The target was a bacterial HTH arsR-type domain-containing protein.

Target sequence: MNTMKKSAELFKLLSVDKRIEIIEILKKKDSCVSGIADALGVTQSAVSQHLRVLKSAGLVIDKKDGYYVYYSLNRDALEACRQRLNRICACGCLEGGKTGKSSKCS

Starting nanobody, numbered sequentially along the chain: QVQLVESGGGMVQPGGSLRLSCAASGFTFDDYTMSWVRRAPGKGPEWVSTIFYLLGVKNYADSVKGRFTISRDNAKNTLYLQMNSLKPEDTALYYCAASKIEDDYEHWGQGTQVTVSS

Backbone model:
Amino acid sequence: MNTMKKSAELFKLLSVDKRIEIIEILKKKDSCVSGIADALGVTQSAVSQHLRVLKSAGLVIDKKDGYYVYYSLNRDALEACRQRLNRICACGCLEGGKTGKSSKCS
Amino acid sequence: QVQLVESGGGMVQPGGSLRLSCAASGFTFDDYTMSWVRRAPGKGPEWVSTIFYLLGVKNYADSVKGRFTISRDNAKNTLYLQMNSLKPEDTALYYCAASKIEDDYEHWGQGTQVTVSS
């Protein structure tokens, strides 16, 4: 698995402010498309498209409850996101990367 | 030419285990979310489990949680389903499926039969 390629794809996906806002709503409560659209002041069509992208990446889960589809966060996916960002930010080579000296980065 | 070929099905007693495999070719396996879907006699398809391409996270139908484990080996282009504590209700034809877009299974295998009976 190409971790760098997958990390870049993840960050492109998350670089949309409405997707971040949807995630913040779902941290508080599982919600349907209409509830999210009301909270954000945008169309249901726009929310549905964002949710499709988030679901395809595994960041949200949908579940039918009677006539409605509710979305929730996939918390394992959020933890995987945190770990990928943490790896990018946690590099000691910046302090030890002087000219002519081997780096501590691996 | 895209191919998904399931194997590892068979007959097993309740409480037993089976490991299904799905060998993939003809597409970039690593870029696809992979799923197992089953069809019991006289019933429509039922989603079983998914492993997502981007982060490798796994999701399961409530009926199989704790008993089934999905996994993939991208170097071998192979999807797996470890099925433990099998019940008669798990009897079905098991398909692997590949998708890039939610709810849009672009590629399907022909299935492997799992039969759980005394």

All the structures and binding outcomes here came from prediction, and none was measured.

The first mutant, D30T in CDR1, ranked worse than the starting design, which remained the reference. The binder's Asp30 had made a backbone hydrogen bond with the target's Lys6, whereas with threonine the nanobody could not be placed reliably. A carboxylate may be useful near that lysine, but without a trustworthy structure this was only an inference.

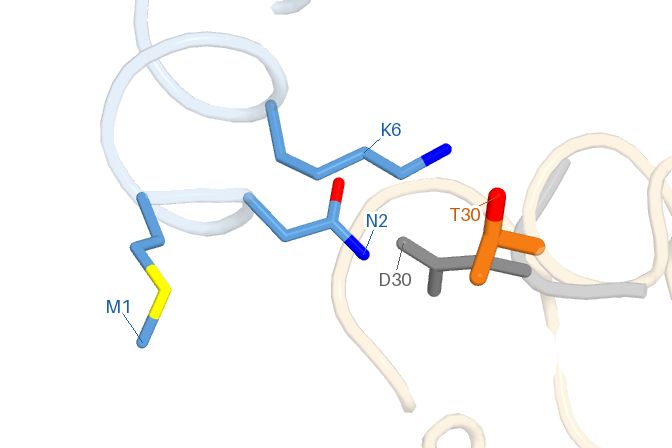
D30T beside Met1, Asn2 and Lys6, with the old side chain in gray, the new one in orange and the target's residues in blue. Throughout, dashed lines are the polar contacts of just the one model drawn; a bond that most other predictions lack is treated as absent in the text.

L55F, in CDR2, also scored below the reference. The leucine had lain against Leu10, Ala77, Ala80 and Arg84, a largely nonpolar patch on the target's helices. The phenylalanine mutant had no dependable binding mode. Since both side chains are hydrophobic, the likelier difficulty was fitting a broad, rigid ring where a branched aliphatic group had been.

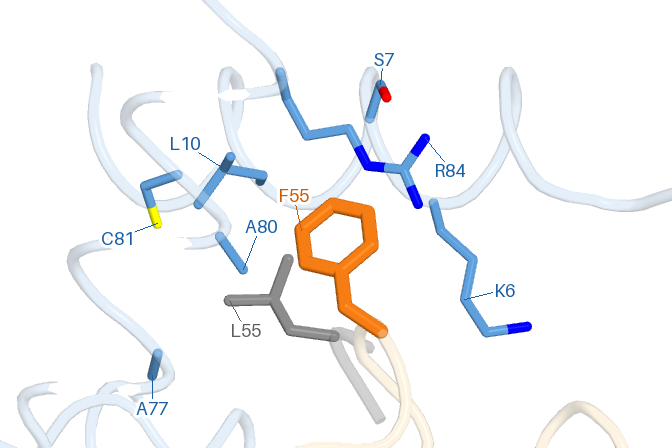
L55F among target residues including Leu10, Ala77, Ala80, Cys81 and Arg84.

The CDR3 change I101V left the ranking essentially unchanged and was not kept. Isoleucine only grazed the target's Arg52 and Ser56, and valine did the same, so the missing carbon had apparently contributed little.

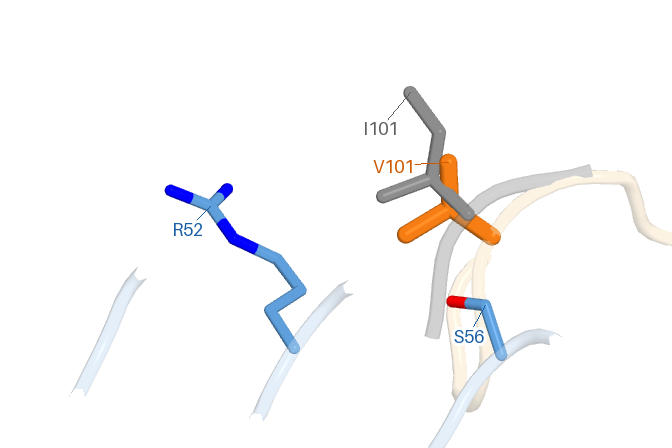
I101V next to the target's Arg52 and Ser56.

One residue along, E102A gave a large predicted gain and became the reference. The glutamate had rested against the target's Arg52 and Lys55, with a salt bridge to Lys55 and a backbone hydrogen bond to Ser56. Alanine gave up the salt bridge, kept the hydrogen bond and sat against Lys55 and Ser56. Over in CDR2, the binder's Leu55 also picked up the target's Cys81. The short side chain may have let the nanobody settle more snugly, an advantage that could outweigh an ion pair competing with water.

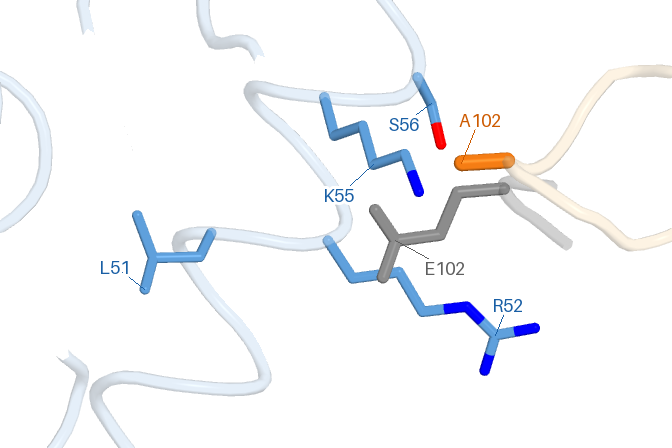
E102A with Leu51, Arg52, Lys55 and Ser56 of the target.

Predicted affinity increased again with T33S in CDR1, and this change was carried forward too. Threonine and serine each made only glancing contact with the target's Ser56. Serine keeps the hydroxyl and drops a methyl group, but the contacts did not show why that helped.

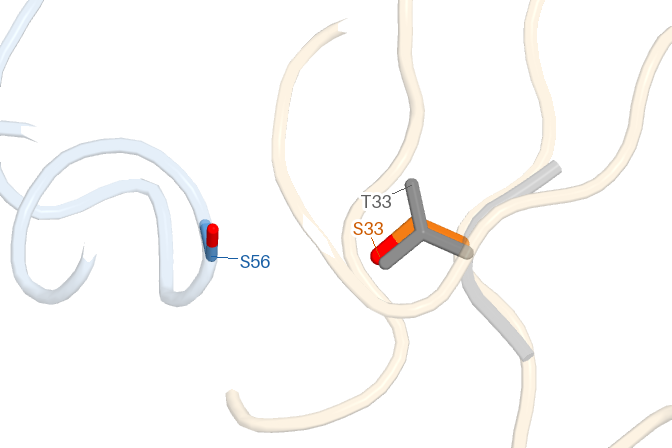
T33S near the target's Ser56.

L55K ranked far worse than this new reference. By now the binder's Leu55 was nestled among the target's Leu10, Leu59, Ala77, Ala80 and Cys81, and with lysine no convincing complex emerged. Those neighbours offer little to compensate an ammonium group for the water it would shed, which plausibly accounted for the loss.

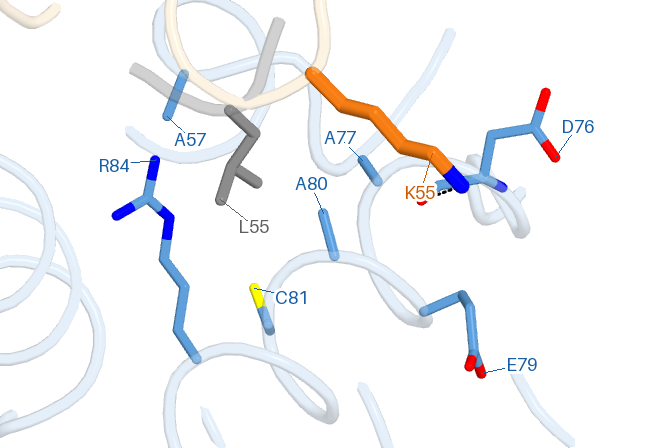
L55K with target residues including Asp76, Ala77, Ala80, Cys81 and Arg84.

Back in CDR3, A102L was predicted to diminish binding sharply. In the reference, Ala102 made backbone hydrogen bonds with the target's Arg52 and Ser56 and fitted against Lys55 and Ser56. Leucine retained only the contact with Lys55. Its branched bulk probably held the loop away from the target helix, so that a side-chain substitution ended up costing main-chain interactions.

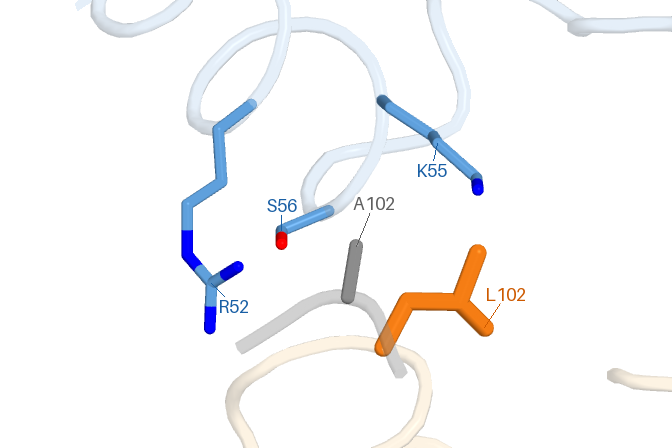
A102L alongside the target's Arg52, Lys55 and Ser56.

A large predicted loss followed from F52L in CDR2. The phenylalanine ring had covered the target's Ser56, Ala57 and Gly58, where a helix runs out into a loop, and leucine merely brushed this stretch. Neighbouring binder residues were affected as well: Leu55 exchanged the target's Ala80 and Cys81 for Arg84, and Val57 lost the target's Asp76. Small residues leave the backbone exposed, and a flat ring seemed better suited to lying across such a surface and steadying the rest of CDR2.

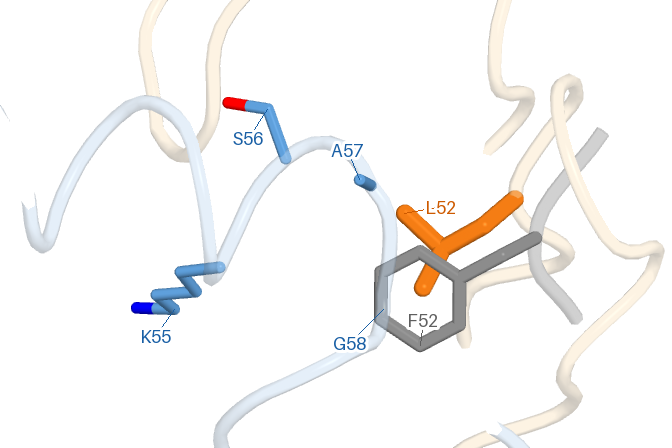
F52L by the target segment from Lys55 to Gly58.

The A102Q mutant scored far below the reference. Glutamine still lay against the target's Lys55 and Ser56 and preserved the backbone hydrogen bond to Ser56, but the one to Arg52 was gone. That suggested a longer side chain disturbing the seating of CDR3, although the visible difference was modest for so large a drop.

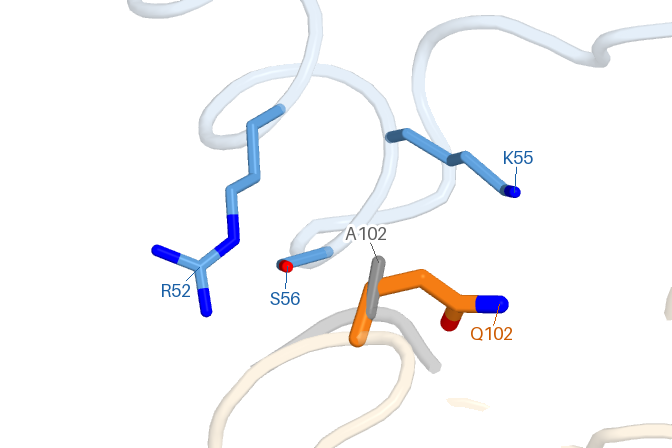
A102Q with target residues Arg52, Lys55 and Ser56.

With Y53P in CDR2, predicted affinity decreased steeply. The tyrosine had leaned on the target's Glu9 and hydrogen-bonded to it. Proline did neither, keeping only a backbone hydrogen bond with the target's Lys6. Elsewhere, the binder's Asp30 lost its backbone bond to that lysine and Leu54 came away from the target's Ala57. A new hydrogen bond from the binder's Asn59 to the target's Asn74 did not make up for this. Besides removing the phenol, proline restricts the backbone and may have reshaped the loop.

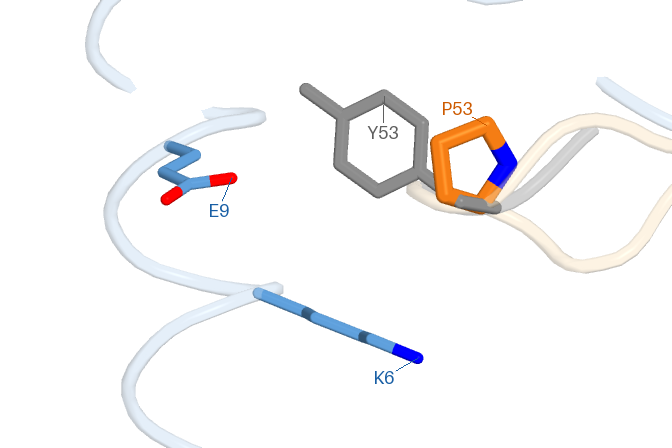
Y53P beside Lys6 and Glu9 of the target.

I101A scored level with the reference, so isoleucine stayed. In this background the binder's Ile101 did rest against the target's Arg52, while alanine only skimmed Arg52 and Ser56. Together with the valine result, this implied that the interface depended little on the size of this side chain.

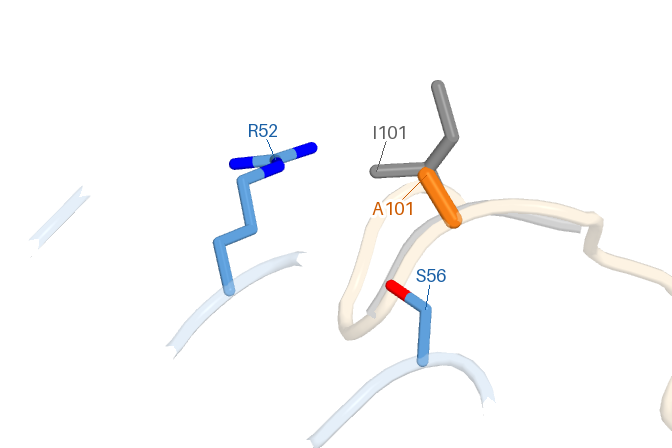
I101A near target residues Arg52 and Ser56.

A102D ranked worse than the reference. Aspartate formed a salt bridge with the target's Lys55, stayed in contact with Lys55 and Ser56, and held the backbone hydrogen bond to Ser56, but lost the one to Arg52. Pairing an acid with a lysine looks attractive, yet here it apparently did not repay the cost of bringing a carboxylate so close to the helix.

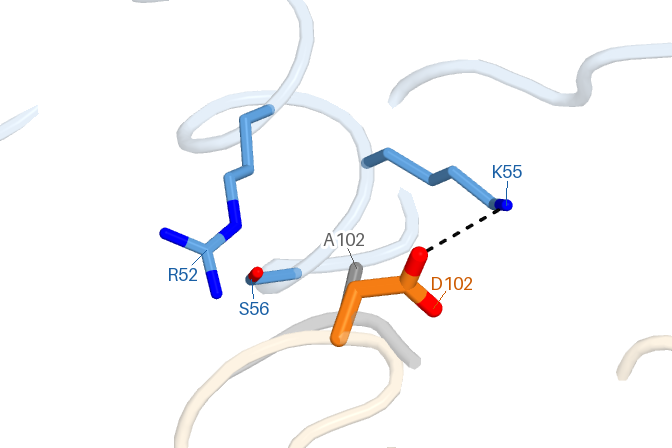
A102D next to Arg52, Lys55 and Ser56 on the target.

Restoring glutamate with A102E brought a large predicted loss, in agreement with the earlier comparison of these two residues. The backbone hydrogen bonds to the target's Arg52 and Ser56 survived, and the salt bridge to Lys55 returned. However, the carboxylate lay near the target's Asp62, and the binder's Ile101 lost its contact with Arg52. Repulsion between the acids could have added to the difficulty of accommodating a longer side chain.

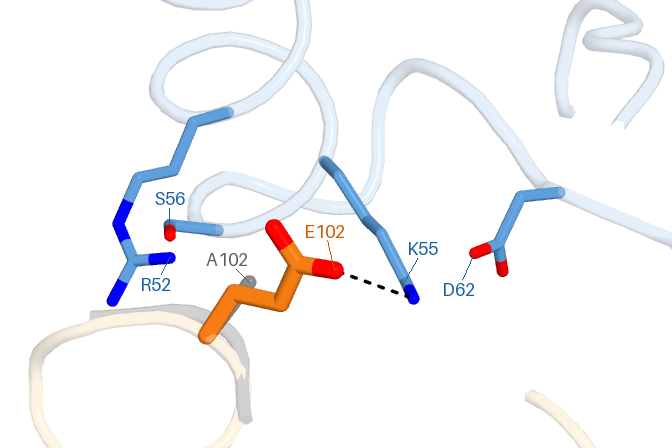
A102E with the target's Arg52, Lys55, Ser56 and Asp62.

The CDR2 change N59M was predicted to diminish binding. Asparagine and methionine both lay against Ile61, on a strand of the target, so the more hydrophobic side chain found no new partner. The contacts left the loss unexplained.

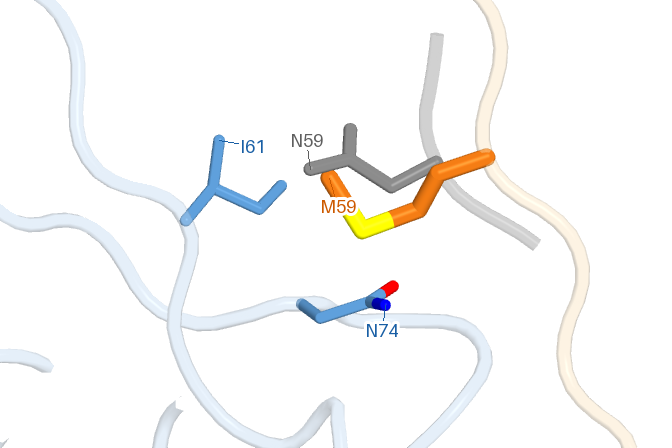
N59M beside the target's Ile61 and Asn74.

D31F, in CDR1, scored above the reference and replaced it, joining E102A and T33S. Although Asp31 had formed a salt bridge with the target's Lys5 in the starting design, by this stage it only lightly touched Asn2 and Lys6. Phenylalanine spread across Asn2, Lys5 and Lys6 on the target's N-terminal helix. Lysine carries a long hydrocarbon stem below its charge, and the ring probably made better use of those stems than the loosely engaged acid had made of the charges.

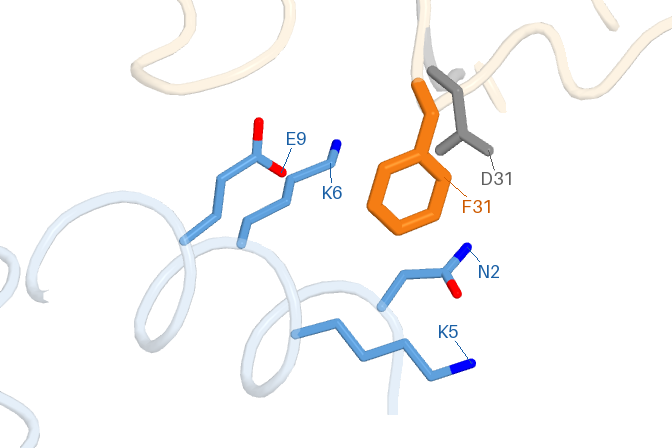
D31F with Asn2, Lys5, Lys6 and Glu9 of the target.

Against the updated reference, V57R in CDR2 ranked far worse. Valine had been tucked against the target's Gly58, Asp76 and Ala77. Arginine might have been expected to pair with Asp76, but the placement of this mutant was too uncertain to show any such interaction. The site may simply have lacked room for a long, charged side chain.

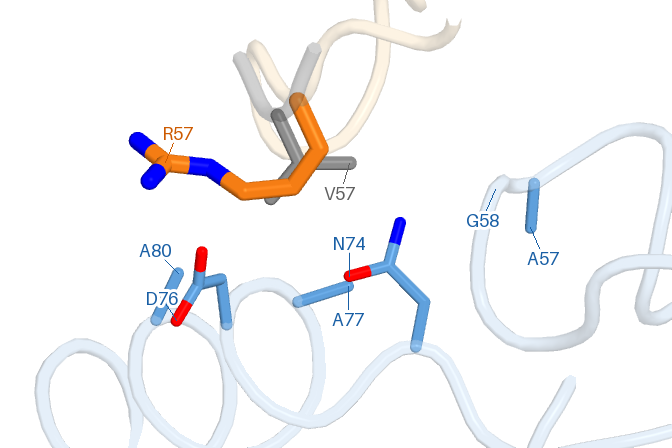
V57R among target residues including Gly58, Asn74, Asp76 and Ala77.

Predicted affinity also decreased greatly with L55Y. Leucine had still occupied the target patch formed by Leu10, Leu59, Ala77, Ala80 and Cys81, whereas tyrosine, like phenylalanine and lysine before it, yielded no reliable complex. Taken together, these mutants suggested that the patch selected for both nonpolar character and a compact aliphatic shape.

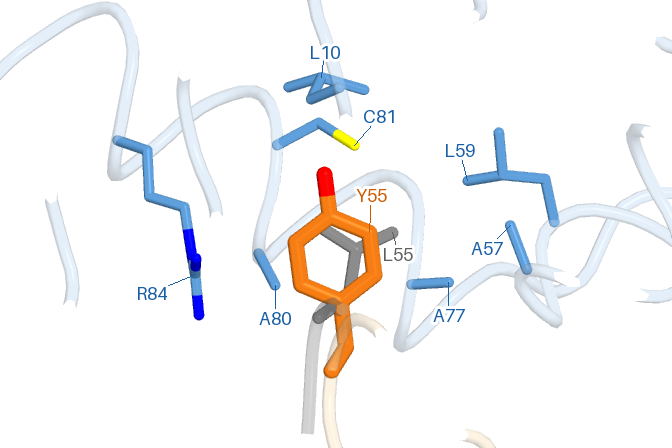
L55Y with target residues including Leu10, Leu59, Ala77, Ala80 and Cys81.

F52N produced a large predicted loss. Asparagine hydrogen-bonded to the backbone of the target's Ser56 and Ala57, but of the surface that phenylalanine had covered, from Ser56 to Gly58, it lay against only Ala57. The binder's Val57 again lost the target's Asp76. With an aliphatic and a polar replacement both faring so poorly, the broad face of the ring appeared to be what mattered.

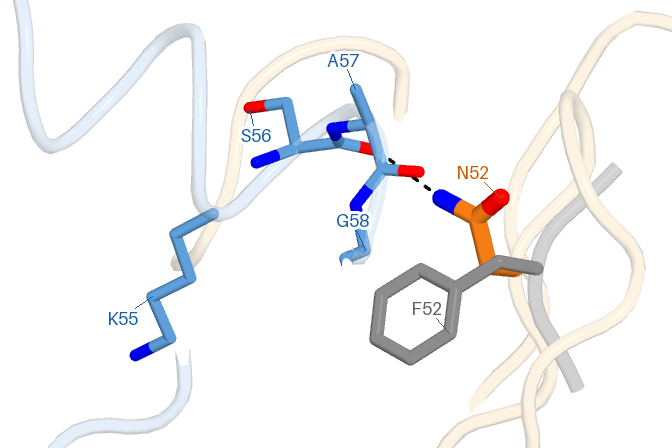
F52N alongside the target's Lys55, Ser56, Ala57 and Gly58.

A102Y scored below the reference. Like alanine in this background, tyrosine contacted the target's Lys55 and Ser56 and made the backbone hydrogen bond to Ser56. The differences lay elsewhere: the binder's Asp103 lost its salt bridge to Lys55, while its Asn59 gained a hydrogen bond to the target's Asn74. The ring may have disrupted the neighbouring ion pair. Still, tyrosine cost less than leucine or glutamine had, so size alone did not set the penalty here.

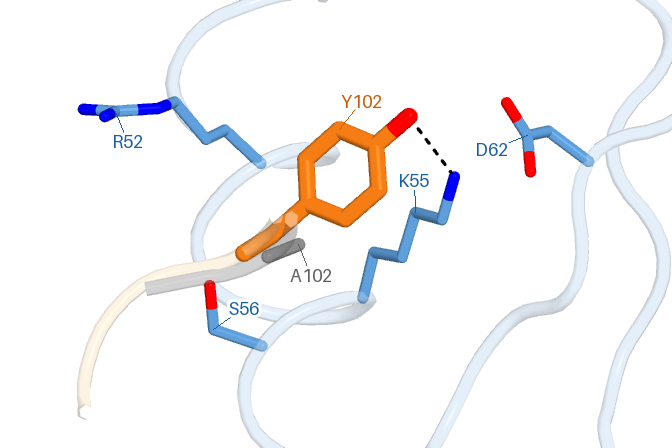
A102Y near Arg52, Lys55, Ser56 and Asp62 of the target.

The best design overall was therefore the one carrying D31F, T33S and E102A. It ranked far better than the start, and its interface was predicted with confidence.

Final sequence: QVQLVESGGGMVQPGGSLRLSCAASGFTFDFYSMSWVRRAPGKGPEWVSTIFYLLGVKNYADSVKGRFTISRDNAKNTLYLQMNSLKPEDTALYYCAASKIADDYEHWGQGTQVTVSS

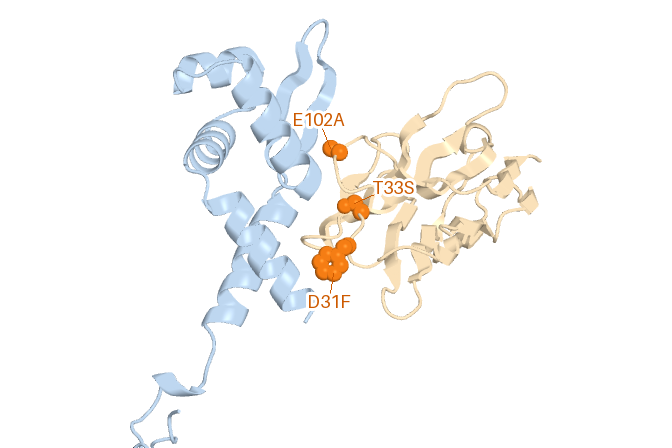
The whole final complex, with the target in pale blue, the binder in pale orange and the side chains changed by D31F, T33S and E102A as orange spheres.

For this target, the predictions favored an interface built around CDR2. They preferred an aromatic ring at binder position 52, lying over the target's Ser56 to Gly58, and tyrosine at 53 to engage the target's Glu9. Leucine at 55 suited the nonpolar patch around the target's Leu10, Ala77 and Cys81, and a compact valine at 57 suited the surface at its Gly58 and Asp76. The binder's Leu54 also sat within this interface, although it was never varied.

On either side, the predictions favored phenylalanine at binder position 31 against the target's N-terminal lysines, aspartate at 30, and alanine at 102, where the CDR3 backbone bonded to the target's Ser56 and the adjacent Asp103 paired with the target's Lys55. Serine at 33 and asparagine at 59 were preferred for reasons the contacts did not reveal, while position 101 tolerated smaller side chains. The changes to avoid were rings or a positive charge at 55, arginine at 57, proline at 53, loss of the ring at 52, and any of the larger residues tried at 102, even those that offered a salt bridge.